Designing a minibinder against a Pseudobacteroides S-layer domain-containing protein

The target is an S-layer domain-containing protein from Pseudobacteroides, or possibly one domain of it.

Target sequence: MKSKIRSRLLNLVIAVSLISIPSNYSLAENPSIDTAANNLVNLKIMQGYGDGDLRLQNKINRSEFVTLIVKMLGYDSDSDLDTYKLSFKDVSKTNWAYNYIKAAVKNKLAYGTNENKFNPANNITYAEALTVMVRALGYENSLKGQWPQNVIEKASELGIDNNIELEPNTQITRGEMALIIDNSISIETVD

Starting binder, 82 residues: MDEDLLTLVQNAQNPRIRKYLLRQAKRALRKQLGGDEPTIARLDALYDEIDRRRAAGETGEALERVIEEFAAVVNDVQKAAR

The two are predicted to dock like this:
Amino acid sequence: MKSKIRSRLLNLVIAVSLISIPSNYSLAENPSIDTAANNLVNLKIMQGYGDGDLRLQNKINRSEFVTLIVKMLGYDSDSDLDTYKLSFKDVSKTNWAYNYIKAAVKNKLAYGTNENKFNPANNITYAEALTVMVRALGYENSLKGQWPQNVIEKASELGIDNNIELEPNTQITRGEMALIIDNSISIETVD
Amino acid sequence: MDEDLLTLVQNAQNPRIRKYLLRQAKRALRKQLGGDEPTIARLDALYDEIDRRRAAGETGEALERVIEEFAAVVNDVQKAAR
Repeated sequence: MKSKIRSRLLNLVIAVSLISIPSNYSLAENPSIDTAANNLVNLKIMQGYGDGDLRLQNKINRSEFVTLIVKMLGYDSDSDLDTYKLSFKDVSKTNWAYNYIKAAVKNKLAYGTNENKFNPANNITYAEALTVMVRALGYENSLKGQWPQNVIEKASELGIDNNIELEPNTQITRGEMALIIDNSISIETVD
Repeated sequence: MDEDLLTLVQNAQNPRIRKYLLRQAKRALRKQLGGDEPTIARLDALYDEIDRRRAAGETGEALERVIEEFAAVVNDVQKAAR
């Protein structure tokens, strides 16, 4: 398993290096939720359910959201993740998202509550999604002002919210989350 | 295996996605190398040279040689890891 991860990494670096001749690609991109989701499937960040449906209109919960962000950043394949201990009362080692939540917390993308809970089944709001994305890209230290307006303004500056207009407390869908991630994929990271 | 590589090559033809894929590959490689900064710096320099030569329109033997050197360094890293 770990040796297959190394082989995929090396193949990726070689393949990127071997692209020497531009192919036809359109300069005019107007990404839709469908296009964004397809990009994430091709990048193995997002996957469909058993019937192949992506359920783009379903609300997304915190476990699912951090899983996609962790996959986007590649943090789920870090070798030192096994030594990190997760102590949330509501996240057992048998939870399907246990290792993804562990990676998110270890990398300071998400935090628990004062009651030592993660709330993995809670739906995630737009403001919470933007907060995690701003952290994931490394811009948390540049935030100014009060939450949630500070992350909303930063997201606009970075282009994270392109083609998205939502109230901060709106619970987002899987499709809206796919667009947030796809908008963010080429944004320069800090760190 | 061959299908995974084909998918990577197809994704890498999009410059936006290529930039992302390279960033992820560099991060994972740094983790694998455990702070072997000379090797990381060599790989970065070789990639930058490939990119500059492609931007200058080179398609010949000189570019292929740099790409082969890059692949050789990557292969050596993989063998040294086991």

The target's site combines helical residues, including nonpolar Leu43, Met72, Leu73 and Ile185, with loops bearing Lys44, Asp78, Asp80 and Glu188. The binder initially meets it mainly through helix 2. All structures and outcomes here are computed predictions, and none is measured. Every edit is made in the binder, and each trial is built on and compared with the best design so far.

1. Q: What happens on changing arginine 16 to tyrosine and glutamine 32 to methionine? A: The design ranks worse and is dropped. In helix 2, binder Arg16 forms a salt bridge and a backbone hydrogen bond with target Asp182, while binder Gln32 only grazes the target. The variant cannot be placed reliably. Tyrosine lacks the charge for that bridge, a plausible cause, though the edits are not separated.

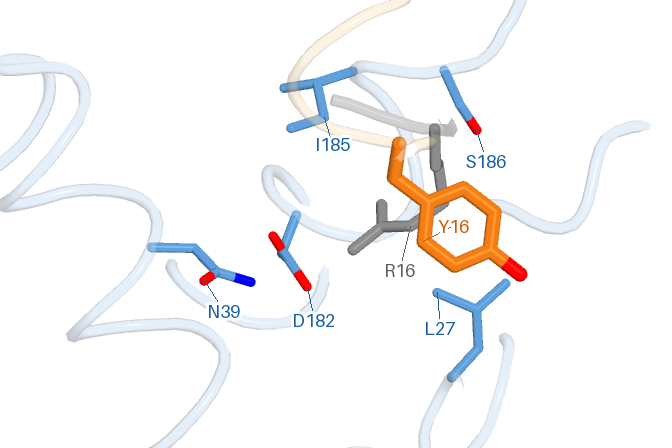
Arginine 16 to tyrosine near target Asp182, Ile185 and Ser186, with the old side chain gray, the new one orange and target residues blue. Dashes in these pictures mark polar contacts in a single prediction; the text counts only contacts that most of the models share.

2. Q: How does asparagine 14 to aspartate, in a binder loop, fare? A: Predicted binding is improved, and the edit is kept. The asparagine has no lasting contact, and the aspartate just brushes target Leu27. Binder Arg27 gains a hydrogen bond to the backbone of target Gly74, while binder Gln24 loses one to target Met72. These contacts do not clearly explain the gain.

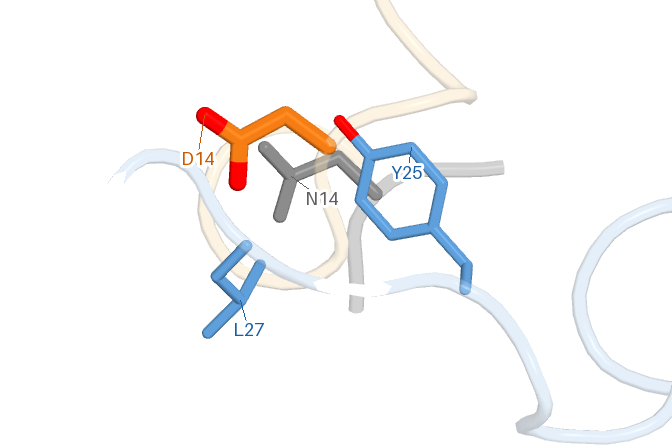
Asparagine 14 to aspartate near target Tyr25 and Leu27.

3. Q: What about leucine 5 to isoleucine, glutamine 32 to histidine and glutamine 78 to valine? A: The ranking is about the same, so none is kept. Binder position 5 still rests against target Ile14, and the histidine reaches target Ile5. In helix 4, valine cannot replace the glutamine's hydrogen bond to the backbone of target Arg6. Small gains and losses may cancel.

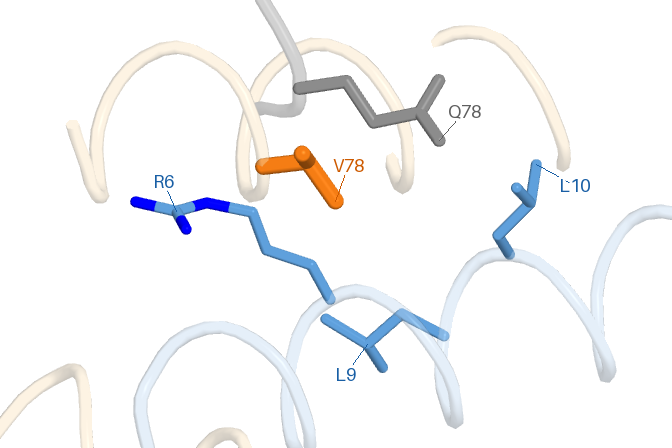
Glutamine 78 to valine near target Arg6, Leu9 and Leu10.

4. Q: What follows from phenylalanine 70 to tryptophan, in helix 4? A: Predicted binding is essentially unchanged, and phenylalanine stays. The larger ring reaches target Val13 and Ile14, where the smaller has no consistent contact. But the binder moves, and its Arg54 lets go of target Ile19. An added contact need not be a net gain.

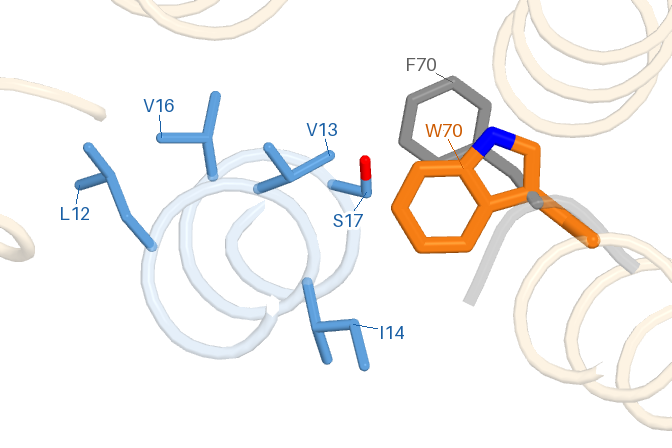
Phenylalanine 70 to tryptophan near target Val13 and Ile14.

5. Q: Suppose we change isoleucine 17 to leucine, arginine 23 to glutamine and arginine 54 to tryptophan? A: The result is inferior by the score and is set aside. Beforehand, binder Ile17 touches target Asn39, binder Arg23 hydrogen-bonds to the backbone of target Ile185 and Ile187, and binder Arg54 to that of target Ile19 and Ile21. Afterwards, no dependable arrangement emerges. Losing two long hydrogen-bond donors may matter, but no edit is isolated.

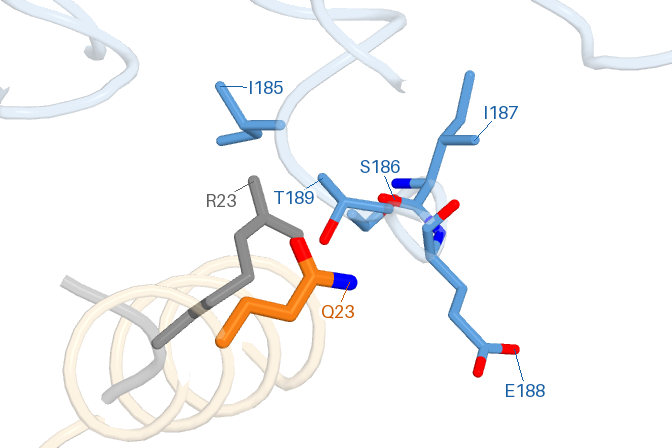
Arginine 23 to glutamine beside target residues Ile185 through Thr189.

6. Q: What comes of leucine 5 to methionine, glutamine 32 to asparagine and proline 38 to alanine? A: The modelled interaction gets stronger, and all three carry forward. As the binder repositions, its Asn32 touches target Ile5 and hydrogen-bonds to the backbone of target Ser79. Binder position 5 leaves target Ile14, and position 38 stays off the interface. The new bond may help, as may alanine's suitability for helix 3, but the credit belongs to the group.

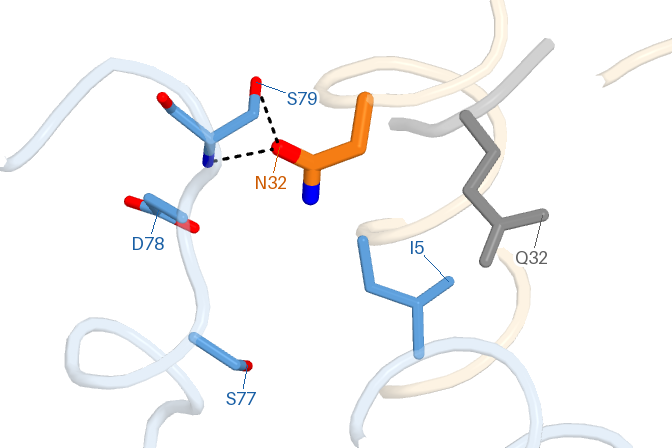
Glutamine 32 to asparagine near target Ile5 and Ser79, with the old binder laid onto the new pose.

7. Q: What does tyrosine 20 to isoleucine do in helix 2? A: Predicted binding is greatly reduced, so tyrosine remains. Its ring nestles against target Leu43, Met72 and Ile185, and it hydrogen-bonds to the Met72 backbone. With isoleucine, the binder has no trustworthy placement. This lone edit suggests that being nonpolar is not enough here: the ring's shape, its hydroxyl or both seem necessary.

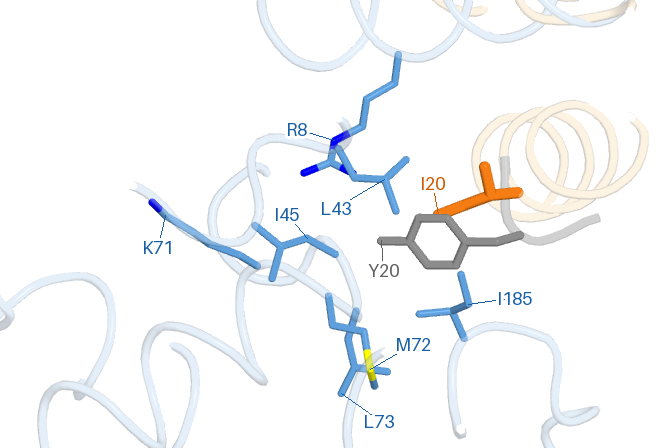
Tyrosine 20 to isoleucine among target Leu43, Met72 and Ile185, with the variant laid onto the earlier design's pose.

8. Q: And threonine 7 to isoleucine, asparagine 11 to serine, threonine 59 to aspartate and lysine 79 to arginine? A: This combination ranks better and becomes the best design so far. In helix 1, binder position 7 still leans on target Asn42 and position 11 still skims it, while positions 59 and 79 remain out of contact. The binder resettles, bringing its Leu21 against target Leu43 but its Leu8 off target Ile14. The fit may be better overall, though no single edit accounts for it.

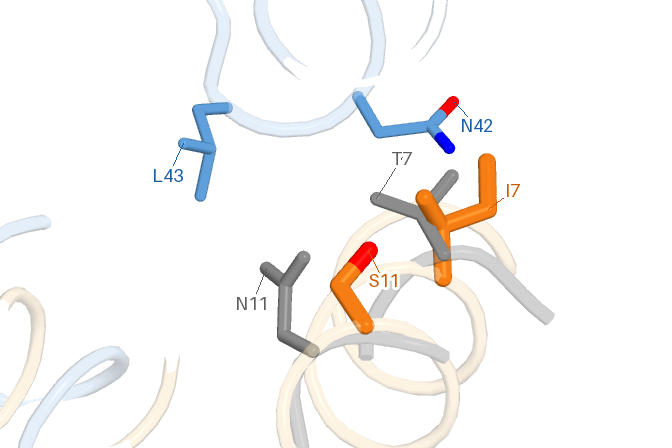
Threonine 7 to isoleucine and asparagine 11 to serine near target Asn42 and Leu43.

9. Q: How do leucine 21 to alanine, glutamine 24 to arginine and asparagine 32 to glutamate fare in helix 2? A: The modelled interaction gets weaker, and they are discarded. Alanine loses the leucine's contacts with target Leu12 and Leu43, and glutamate loses the hydrogen bond to target Ser79. The arginine bonds to the backbone of target Lys71 instead of Leu73. The binder also moves, breaking its Asp4 salt bridge with target Lys44. Any of these changes could contribute.

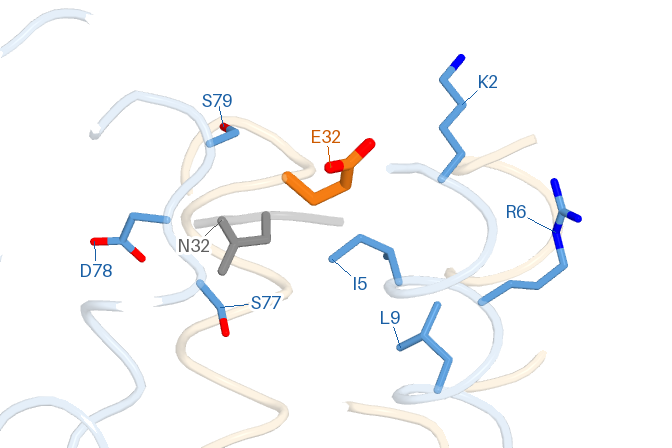
Asparagine 32 to glutamate near target Ile5, Arg6, Asp78 and Ser79.

10. Q: What if we change arginine 16 to methionine, asparagine 32 to aspartate and alanine 71 to serine? A: Predicted binding is reduced, and the edits are dropped. Methionine still touches target Ser186 but loses both bonds to target Asp182. The aspartate hydrogen-bonds to target Ser79, yet brings negative charge close to target Asp78. Binder position 71 makes no regular contact either way. A lost attraction and an added repulsion are both plausible causes.

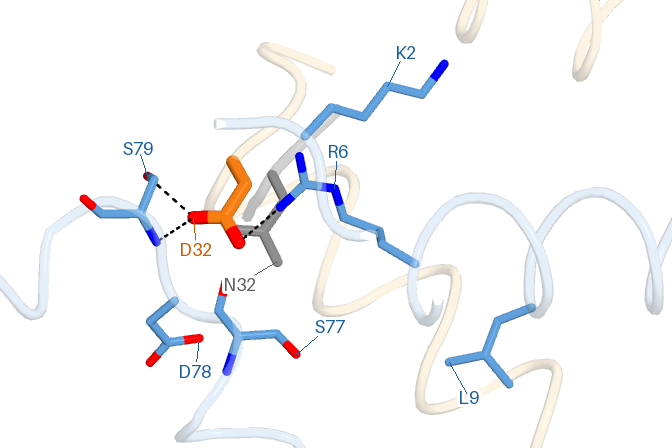
Asparagine 32 to aspartate near target Asp78 and Ser79.

11. Q: What is the effect of glutamine 13 to leucine, in helix 1? A: The design ranks about level, and glutamine stays. Leucine lies against target Tyr25, whereas glutamine only grazes target Ile21, Pro22 and Tyr25. A nonpolar side chain suits an aromatic neighbor, but this contact apparently adds little.

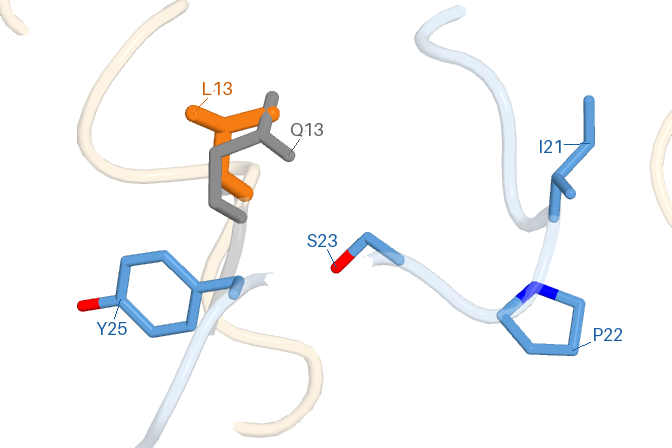
Glutamine 13 to leucine near target Ile21, Pro22 and Tyr25.

12. Q: And leucine 6 to arginine, also in helix 1? A: Predicted binding hardly moves, and the edit is not kept. Neither side chain consistently meets the target, which probably explains why so different a residue is tolerated.

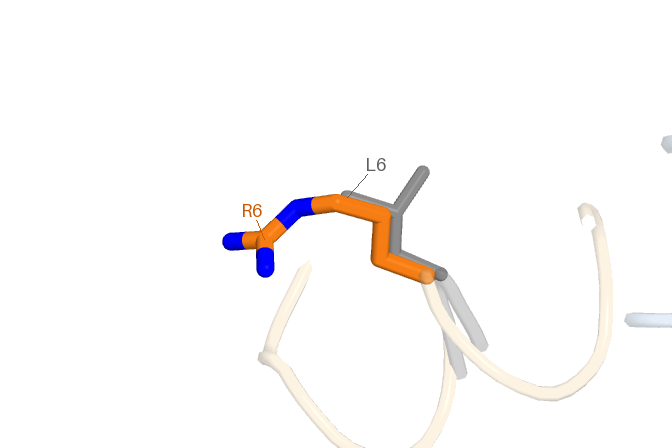
Leucine 6 to arginine, with no target residue close enough to be drawn.

13. Q: What happens with glutamine 24 to isoleucine and glutamine 78 to tryptophan? A: The design is far superior by the score, and both are kept. Binder position 24 trades a backbone hydrogen bond to target Leu73 for nonpolar contact with that residue. Binder position 78 switches from target Leu10 to Leu43, which binder Ile17 also reaches as the binder repositions. Covering these leucines with nonpolar side chains probably helps, though neither edit is tested alone.

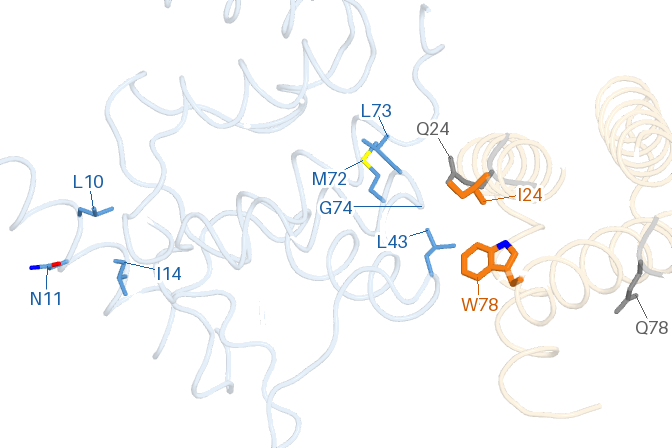
Glutamine 24 to isoleucine and glutamine 78 to tryptophan near target Leu10, Leu43 and Leu73.

14. Q: What about arginine 16 to phenylalanine, lysine 31 to leucine, asparagine 32 to glutamine and alanine 81 to aspartate? A: This set ranks far worse and is dropped. It removes the salt bridges from binder Arg16 to target Asp182 and from binder Lys31 to target Asp80. It also alters the partner of target Ser79 and puts a charge where binder Ala81 brushes target Ser77. The variant's placement is unreliable. The missing bridges are likely suspects, but four edits blur the cause.

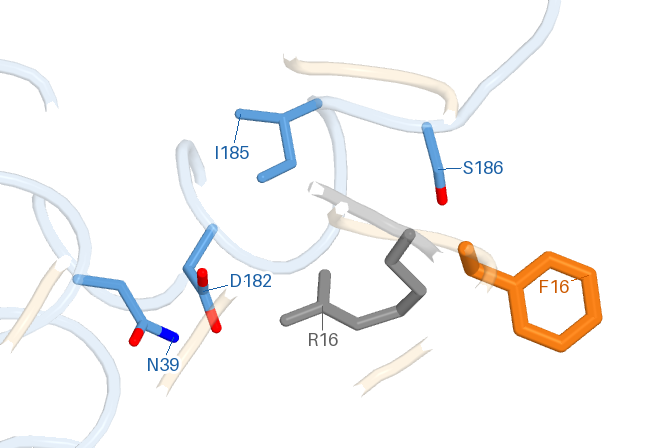
Arginine 16 to phenylalanine near target Asp182 and Ser186, with the variant laid onto the earlier design's pose.

15. Q: What does arginine 27 to valine do in helix 2? A: The modelled interaction weakens, so arginine stays. Arginine lies along target Tyr75 and forms a salt bridge with target Asp78, whereas valine touches only target Gly74. The binder slides, and its Lys31 loses the bridge to target Asp80. This acidic loop appears to favor a long, positive side chain.

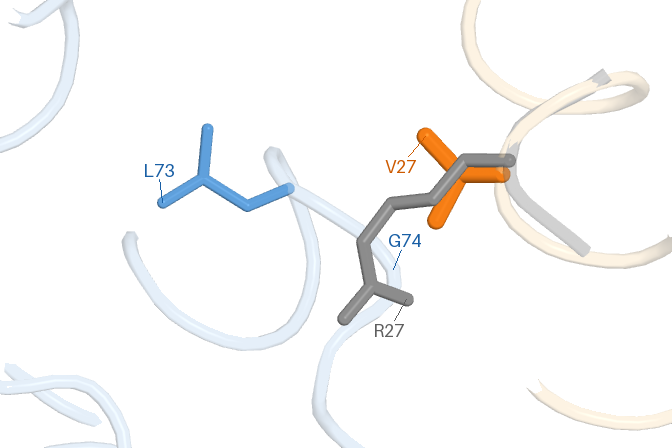
Arginine 27 to valine near target Leu73 and Gly74, with the old binder laid onto the new pose.

16. Q: Suppose we combine isoleucine 7 to valine, leucine 21 to proline, isoleucine 24 to valine and arginine 27 to methionine? A: Predicted binding is sharply reduced, and none is kept. The original residues contact target Asn42, Leu43, Leu73 and Asp78, respectively; the variant yields no credible complex. The valines are smaller, methionine is uncharged, and proline may distort helix 2, so several explanations fit.

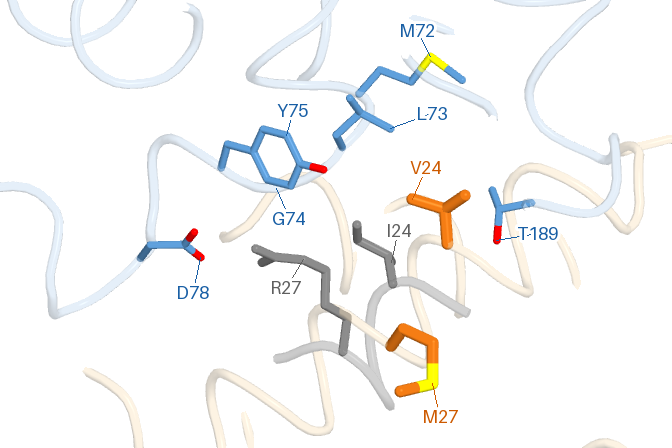
Arginine 27 to methionine and isoleucine 24 to valine near target Leu73, Tyr75 and Asp78, with the variant laid onto the earlier design's pose.

17. Q: How do tyrosine 20 to methionine and arginine 23 to lysine fare? A: The pair is far inferior by the score and is set aside. In a displaced binder, methionine still touches target Leu43 and Ile185, but loses target Ile45 and Met72, hydrogen bond included. Lysine bonds to the backbone of target Ile187 but no longer Ile185. Both substitutes seem to do only part of the job, and their effects cannot be separated.

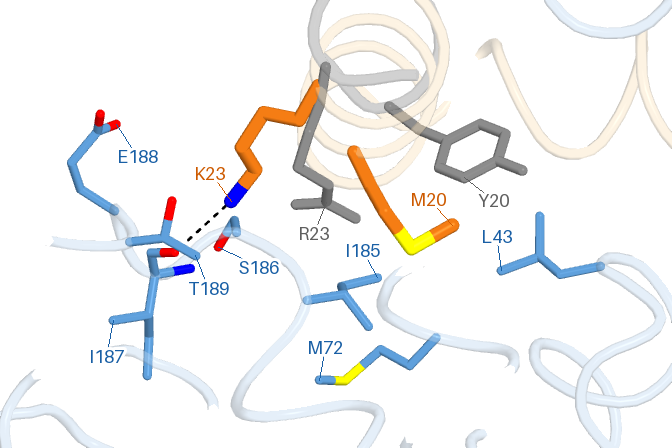
Tyrosine 20 to methionine and arginine 23 to lysine near target Leu43, Met72, Ile185 and Ile187, with the old binder laid onto the new pose.

18. Q: What follows from aspartate 4 to leucine and arginine 27 to serine? A: The modelled interaction gets much weaker, and both are dropped. In helix 1, leucine merely grazes target Lys44, the aspartate's salt-bridge partner. Serine holds neither target Tyr75 nor Asp78, and the binder sits in a different arrangement. The two bridges may help fix its orientation.

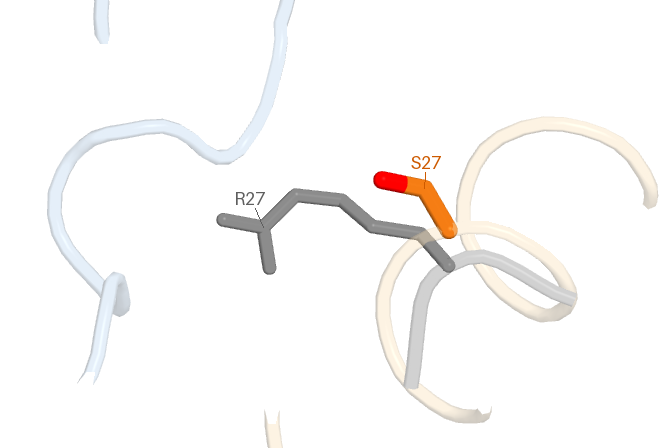
Arginine 27 to serine, with the old binder laid onto the new pose and no target residue close enough to be drawn.

The overall best is the design from trial 13, which also carries the edits of trials 2, 6 and 8. It ranks far better than the start, and its interface is predicted with confidence.

Final sequence: MDEDMLILVQSAQDPRIRKYLLRIAKRALRKNLGGDEATIARLDALYDEIDRRRAAGEDGEALERVIEEFAAVVNDVWRAAR

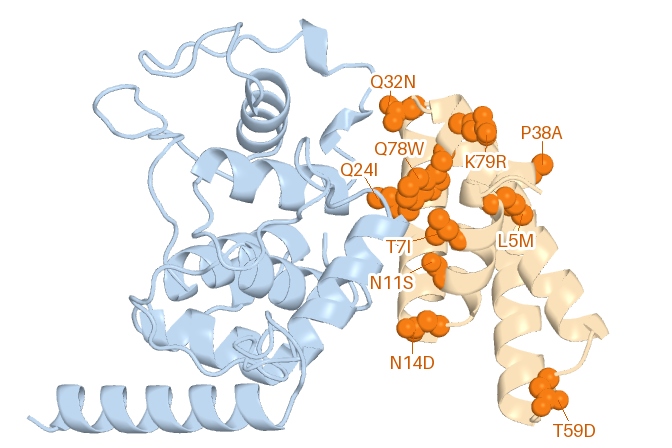
The whole final complex, with the target pale blue, the binder pale orange and side chains that differ from the start as orange spheres.

For this target, the predictions favor a nonpolar center carried mainly by binder helix 2. Binder Tyr20 supplies a hydrogen-bonding ring against target Leu43, Ile45, Met72 and Ile185. Binder Ile17, Leu21 and Trp78 add nonpolar cover for target Leu43, and binder Ile24 covers target Leu73.

Around that center, they favor complementary charges: binder Arg16, Lys19, Arg27 and Lys31 facing target Asp182, Glu188, Asp78 and Asp80, respectively, and binder Asp4 facing target Lys44. Binder Arg23 and the short, neutral Asn32 provide hydrogen bonds to the target's loops.

The evidence is most direct for tyrosine at binder position 20 and arginine at 27, each replaced alone; the other preferences rest on grouped edits or contacts. The predictions advise against losing that ring or those salt bridges and, more tentatively, against an acidic residue at binder position 32 or an alanine or proline at 21.